Nanobody variants against a lysozyme inhibitor LprI-like protein

The target was a lysozyme inhibitor LprI-like N-terminal domain-containing protein from Roseobacteraceae.

Target sequence: MRALIIPLALMAAPSAAQEIVFDPSPVEICLSVHRNDDRTPDCVGAAAETCMEQTDGGYSTVGMAKCTNAETDEWDRLLNAEYQALRAELEEADARFGGGIDRSDAIRDAQRAWIAFRDADCMAKYAQYQDGTIRTTIGTICHLTHTARRTLELRGMREGLDGDL

Starting nanobody, numbered sequentially along the chain: QVQLQESGGGLVQAGGSLRLSCAASGRTASLLVMGWYRQAPGKERELVATITMDGSTKYADSVRGRFTIARDNAKNTVYLQMNSLNPEDTAVYYCNARRIRRNDMEFEDYWGQGTQVTVSS

The two are predicted to dock like this:
Amino acid sequence: MRALIIPLALMAAPSAAQEIVFDPSPVEICLSVHRNDDRTPDCVGAAAETCMEQTDGGYSTVGMAKCTNAETDEWDRLLNAEYQALRAELEEADARFGGGIDRSDAIRDAQRAWIAFRDADCMAKYAQYQDGTIRTTIGTICHLTHTARRTLELRGMREGLDGDL
Amino acid sequence: QVQLQESGGGLVQAGGSLRLSCAASGRTASLLVMGWYRQAPGKERELVATITMDGSTKYADSVRGRFTIARDNAKNTVYLQMNSLNPEDTAVYYCNARRIRRNDMEFEDYWGQGTQVTVSS
Repeated sequence: MRALIIPLALMAAPSAAQEIVFDPSPVEICLSVHRNDDRTPDCVGAAAETCMEQTDGGYSTVGMAKCTNAETDEWDRLLNAEYQALRAELEEADARFGGGIDRSDAIRDAQRAWIAFRDADCMAKYAQYQDGTIRTTIGTICHLTHTARRTLELRGMREGLDGDL
Repeated sequence: QVQLQESGGGLVQAGGSLRLSCAASGRTASLLVMGWYRQAPGKERELVATITMDGSTKYADSVRGRFTIARDNAKNTVYLQMNSLNPEDTAVYYCNARRIRRNDMEFEDYWGQGTQVTVSS
């Protein structure tokens, strides 16, 4: 009777899918103090940096990508909130003033074009590099930077409308 | 900012070995790539070896198999083990560290002052 023994040496330790330690607070602070800047504010990326510092393995390629994407996800949540609020305010302006220009449709079309541009721009930057670690870092930072900038821009547009109302 | 301090250079006989060290200090978080470049008199600075934060390496053809780059992320230090040295390896060796600035995606390159390696026949 031969016992089948599964060799223990084939069991790789699971690559710890390390849970990141992410605090979104720096993102909300960044949005609260910055508008319409010529360049991306220095506070963009601060939550990701703290996440990398606080996460075991945070400065690996995977850890940096997870932490950066977590900040991008928070900016994306805020972006969607700013966009929906701006759409509603412009729909009200369209109803009130008329004039043959559909303000809400214009911002919708601009947002669709921005999504297409972001994706193409980040792919173009990604494609410039051969190394997988550099490519991943470029791609995740590109998405972060675009998403944060657009969020700030839409918030600034809404603040301009408040001055008119 | 980031400061880089090289050590371990010097004079060695052909066929000998040296180990270079470069310690980074300052804002060292997210130094994506560290590496070594060298410049011989009258020549342009050339890549010797690089290593990413996750340990991926790249070597110049002229040093592959003789030189080994290693990185200690906890100490923010990169090492170059140089074996089977020949007189053509004589140069000033510069440490480099590279970060991608998150707010505009520009590379930030930091350079050490350099350490002399001289290989005598």

Nothing was tested at the bench, so all structures and effects on binding are a model's predictions.

The first variant carried M53W in CDR2, and predicted binding was reduced. Neither the starting design nor this bulkier version could be placed reliably on the target, so no contacts explained the difference.

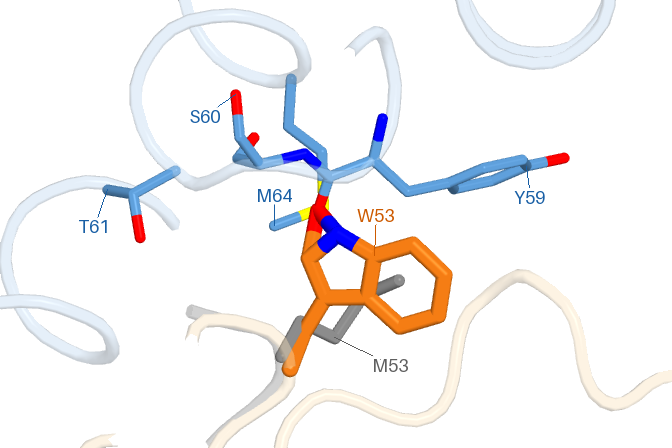
M53W near target Tyr59, Ser60, Thr61 and Met64, with the old side chain gray, the new one orange and target residues blue. Only one of the repeated predictions is pictured each time, with dashes for its possible hydrogen bonds; the description keeps to bonds found in a majority of the models.

A29P in CDR1 and D54N in CDR2 together weakened the modelled interaction. One stiffened a loop and the other removed a negative charge, but with the binding mode still uncertain, neither could be singled out.

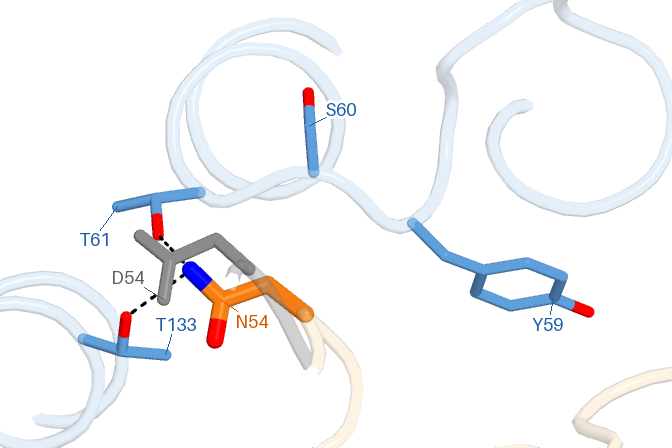
D54N with target Tyr59, Ser60, Thr61 and Thr133.

With M105Q in CDR3, predicted binding improved, and this variant became the current lead. The nanobody now took up a defined position, in which Gln105 hydrogen-bonded to target Lys125 and packed against Lys125 and Cys142. An amide can accept a hydrogen bond from lysine far more readily than methionine can, which probably suited this partly polar site.

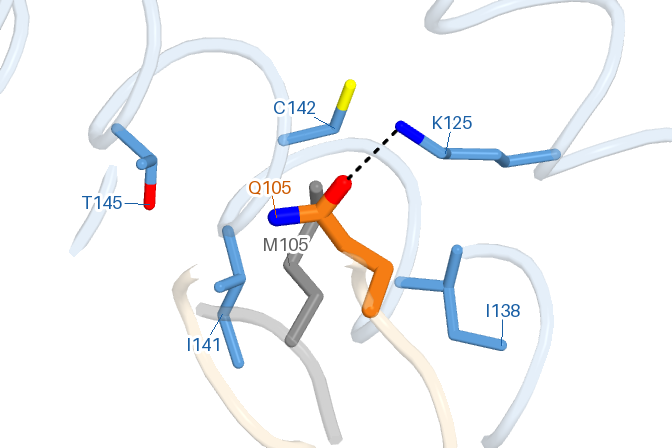
M105Q with target Lys125, Ile138, Ile141, Cys142 and Thr145.

Combining L32Y in CDR1 with F107I in CDR3 made the modelled interaction much weaker. In the current lead, Leu32 lay against target Ile134 and Thr137, and Phe107 against target Tyr129 and Ile134. The variant had no dependable docking position. Tyrosine may have crowded this largely hydrophobic patch, or isoleucine may have covered less of it than the ring had.

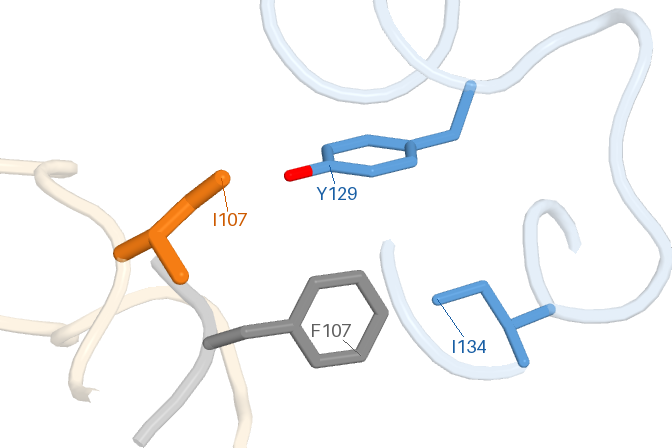
F107I with target Tyr129 and Ile134.

The CDR3 pair N103D and Q105W sharply reduced predicted binding. Asn103 had packed on target Arg39 and hydrogen-bonded to the side chain and backbone of target Thr40. Aspartate lacks asparagine's side-chain donor, while tryptophan put a large ring where Gln105 had met target Lys125. Either could explain why the complex was no longer well defined.

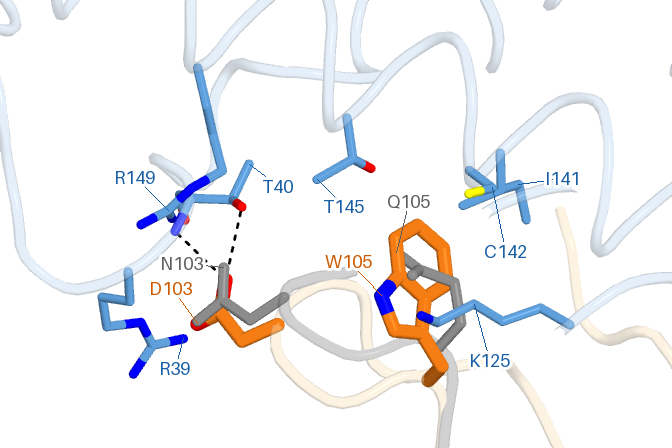
N103D and Q105W with target Arg39, Thr40, Lys125, Cys142 and Thr145.

I100F with R102L, both in CDR3, also gave a much weaker modelled interaction. Ile100 had rested on target Thr137, Ile138 and Ile141, along one helix. Arg102 had formed a salt bridge with target Asp42 and hydrogen bonds involving target Val44 and Thr145. No reliable arrangement remained. A ring may have fitted the helix poorly, and leucine could not keep the salt bridge, but these effects were not separated.

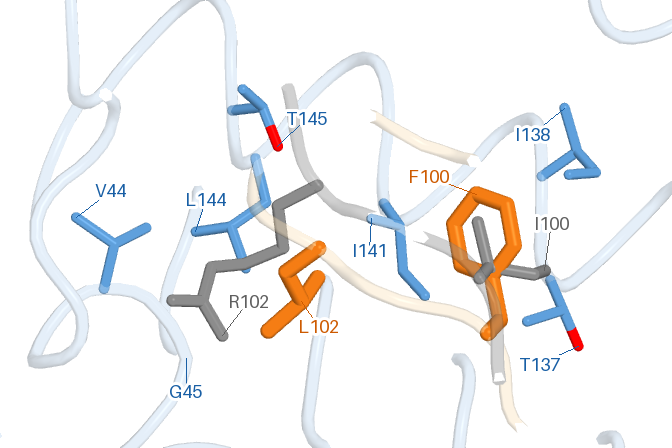
I100F and R102L with target Val44, Thr137, Ile138, Ile141 and Thr145.

Predicted binding fell steeply with N103E and Q105F. The contacts of binder Asn103 with target Thr40 and of binder Gln105 with target Lys125 gave way to an uncertain placement. An acid at 103 combined with an aromatic at 105 had now fared badly twice, although which mattered more was unresolved.

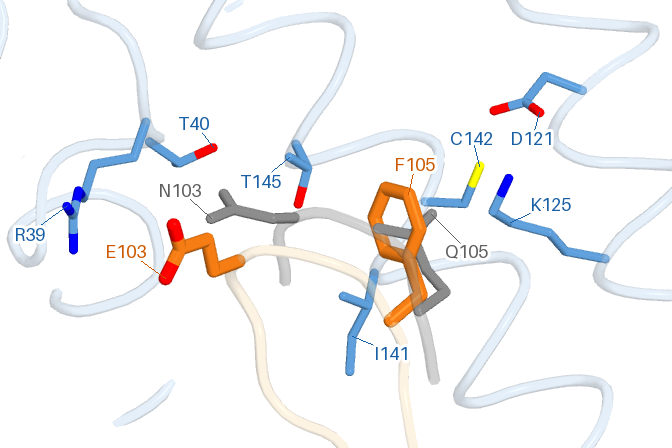
N103E and Q105F with target Arg39, Thr40, Lys125 and Cys142.

A29M, D54T and R102E, one in each CDR, greatly weakened the modelled interaction. Ala29 had made no consistent contact, whereas Asp54 had packed on target Ser60, Thr61 and Thr133 and hydrogen-bonded to both threonines. The variant did not dock convincingly. Glu102 may have been repelled by target Asp42, the arginine's former partner, and threonine may have disturbed the hydrogen bonds at 54.

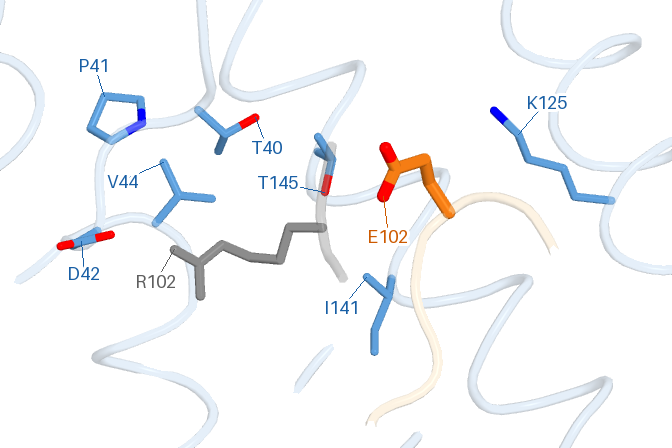
R102E, laid onto the earlier design's pose, with target Thr40, Pro41, Asp42, Val44 and Thr145.

R27K in CDR1 left predicted binding essentially unchanged, and the current lead was kept. Neither arginine nor lysine touched the target consistently here, and the substitution preserved the positive charge.

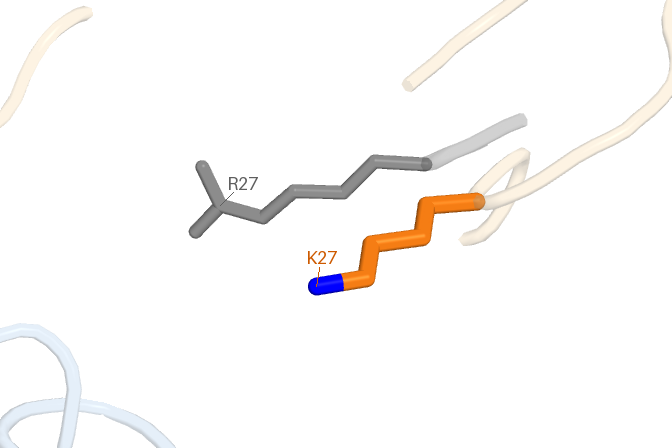
R27K, with no target residue close enough to be drawn.

Q105L on its own reduced predicted binding. Leucine could not reproduce the hydrogen bond from Gln105 to target Lys125, and the nanobody's position became uncertain again. Alongside the starting methionine, this suggested that hydrophobic packing alone was not enough at 105.

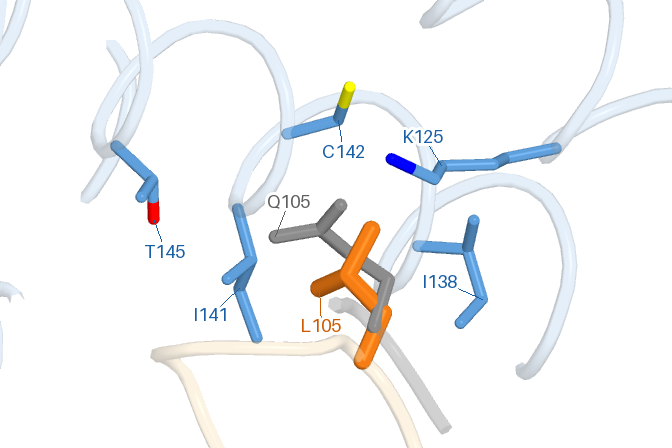
Q105L with target Lys125, Ile138, Ile141, Cys142 and Thr145.

The modelled interaction grew stronger with M53L and N103S, and both substitutions passed into the current lead. Met53 had packed on target Tyr59 and Met64; Leu53 packed on target Ser60 and Met64. Ser103 gave up the asparagine's hydrogen bonds and only grazed target Thr40 and Thr145. Meanwhile binder Arg102 gained a salt bridge to target Glu49 and packing on target Gly45 and Ile141. The smaller serine may have let CDR3 settle differently, though leucine could equally have supplied the gain.

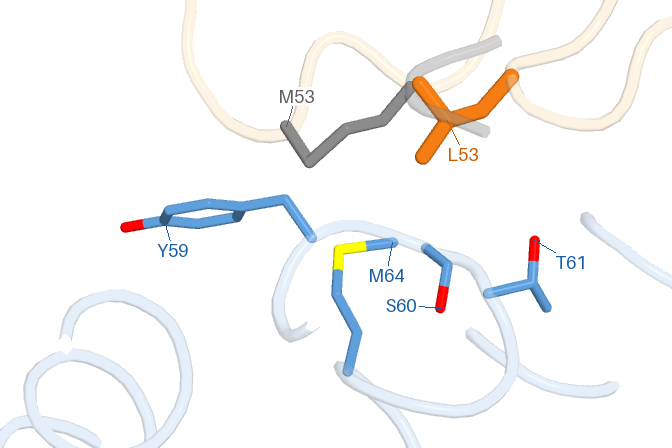
M53L with target Tyr59, Ser60, Thr61 and Met64.

A29P, this time alone, reduced predicted binding. Ala29 packed on target Tyr59 in the current lead, but Pro29 only brushed target Tyr59 and Glu53. Proline's restricted backbone may have held CDR1 in a less suitable shape.

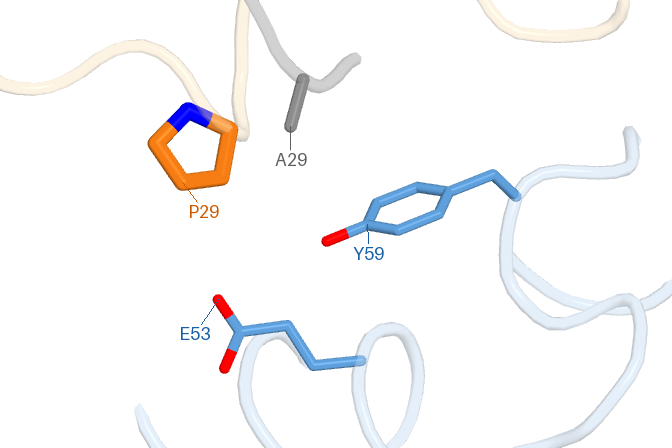
A29P with target Glu53 and Tyr59.

T52S in CDR2 weakened the modelled interaction. Thr52 had packed on target Thr133, whereas Ser52 hydrogen-bonded to target Asp131. Binder Leu32 lost target Ile134 and gained Met64, and binder Asp54 lost a hydrogen bond to target Thr61. The new hydrogen bond apparently did not make up for the missing methyl group and these shifts.

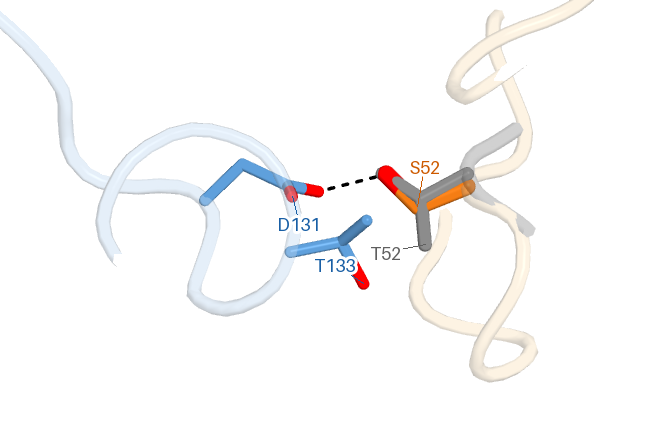
T52S with target Asp131 and Thr133.

Predicted binding was also reduced by D104T in CDR3. Asp104 had only just reached target Lys125, and Thr104 made no lasting contact. Binder Gln105 lost its packing on target Lys125 and binder Phe107 lost target Ile134, despite new contacts from binder Ser30 to target Tyr59 and from Gln105 to target Thr145. The aspartate may have helped by shaping the loop or by attracting the lysine.

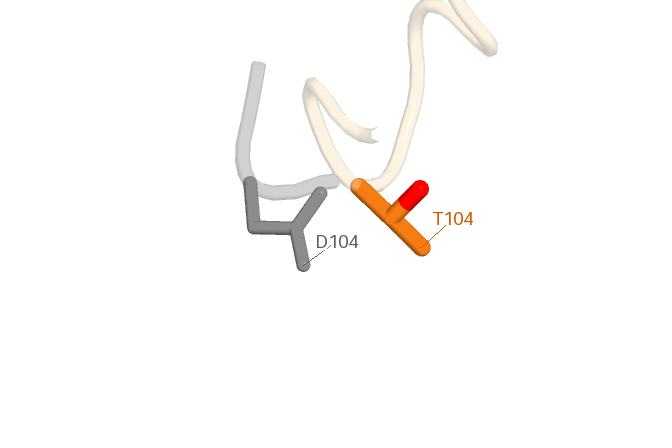
D104T, with no target residue close enough to be drawn.

S30F in CDR1, with R102P and Q105N in CDR3, improved predicted binding greatly, and the variant became the current lead. Ser30 had scarcely reached target Tyr59 and Met64, whereas Phe30 packed on target Glu49, Met52, Met64 and Ile141. Pro102 gave up the salt bridge to target Glu49 but packed on target Val44 and Gly45 and kept the backbone hydrogen bond to target Thr145. The shorter Asn105 left target Lys125 and Ile138 and lay against Cys142 and Thr145.

Binder Arg27 also gained a hydrogen bond to the backbone of target Asp42, and binder Ala29 moved from target Tyr59 to Glu49 and Met52. Binder Asp54 lost a hydrogen bond to target Thr61, and binder Phe107 lost target Ile134. Filling a hydrophobic hollow with phenylalanine and stiffening CDR3 with proline are plausible reasons for the gain, but none of the three substitutions was tried alone.

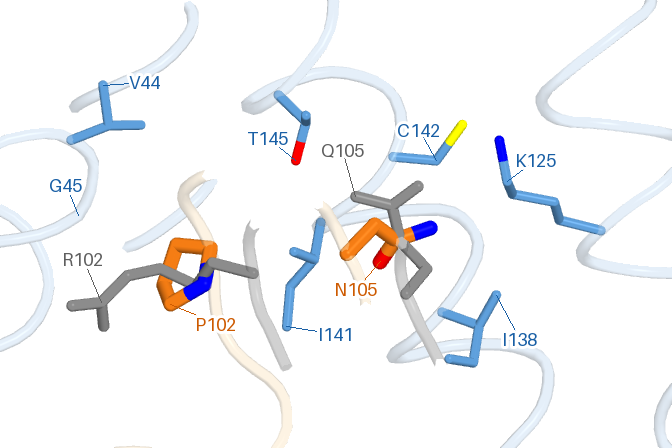
R102P and Q105N with target Val44, Gly45, Lys125, Cys142 and Thr145.

That variant was the best overall, with a confidently modelled interface and far stronger predicted binding than the start. It carried S30F, M53L, R102P, N103S and M105N, the last reached by way of glutamine.

Final sequence: QVQLQESGGGLVQAGGSLRLSCAASGRTAFLLVMGWYRQAPGKERELVATITLDGSTKYADSVRGRFTIARDNAKNTVYLQMNSLNPEDTAVYYCNARRIRPSDNEFEDYWGQGTQVTVSS

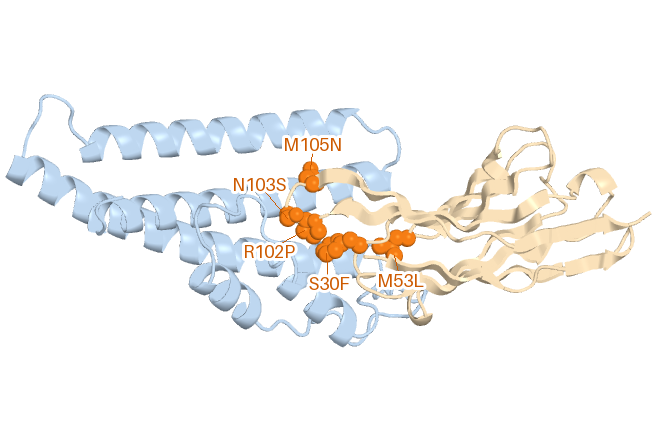
The final complex, with the target pale blue, the binder pale orange and side chains that differ from the start as orange spheres.

The predictions favored a binder that covers the target's hydrophobic helix surfaces. Phe30 lay against target Met52, Met64 and Ile141, Leu53 against target Met64, Leu32 against target Ile134 and Thr137, Ile100 against target Ile138 and Ile141, and Phe107 against target Tyr129 and Ile138. Polar contacts surrounded this core: binder Arg27 and Arg99 formed salt bridges with target Glu49, binder Asp54 hydrogen-bonded to target Thr133, and framework Asn73 hydrogen-bonded to the backbone of target Tyr59.

In CDR3, the predictions favored compact residues at 102 and 103, whose backbones hydrogen-bonded to target Thr145 and Arg149, followed by aspartate at 104 and an amide at 105. Neither a positive charge at 102 nor a hydrogen bond to target Lys125 was essential. Single substitutions argued against proline at 29, serine at 52, tryptophan at 53, threonine at 104, and leucine or methionine at 105. Aromatics at 32, 100 or 105, acids at 102 or 103, and replacements for Asp54 or Phe107 fared poorly too, but were tried only in combination, so the case for avoiding them is less certain.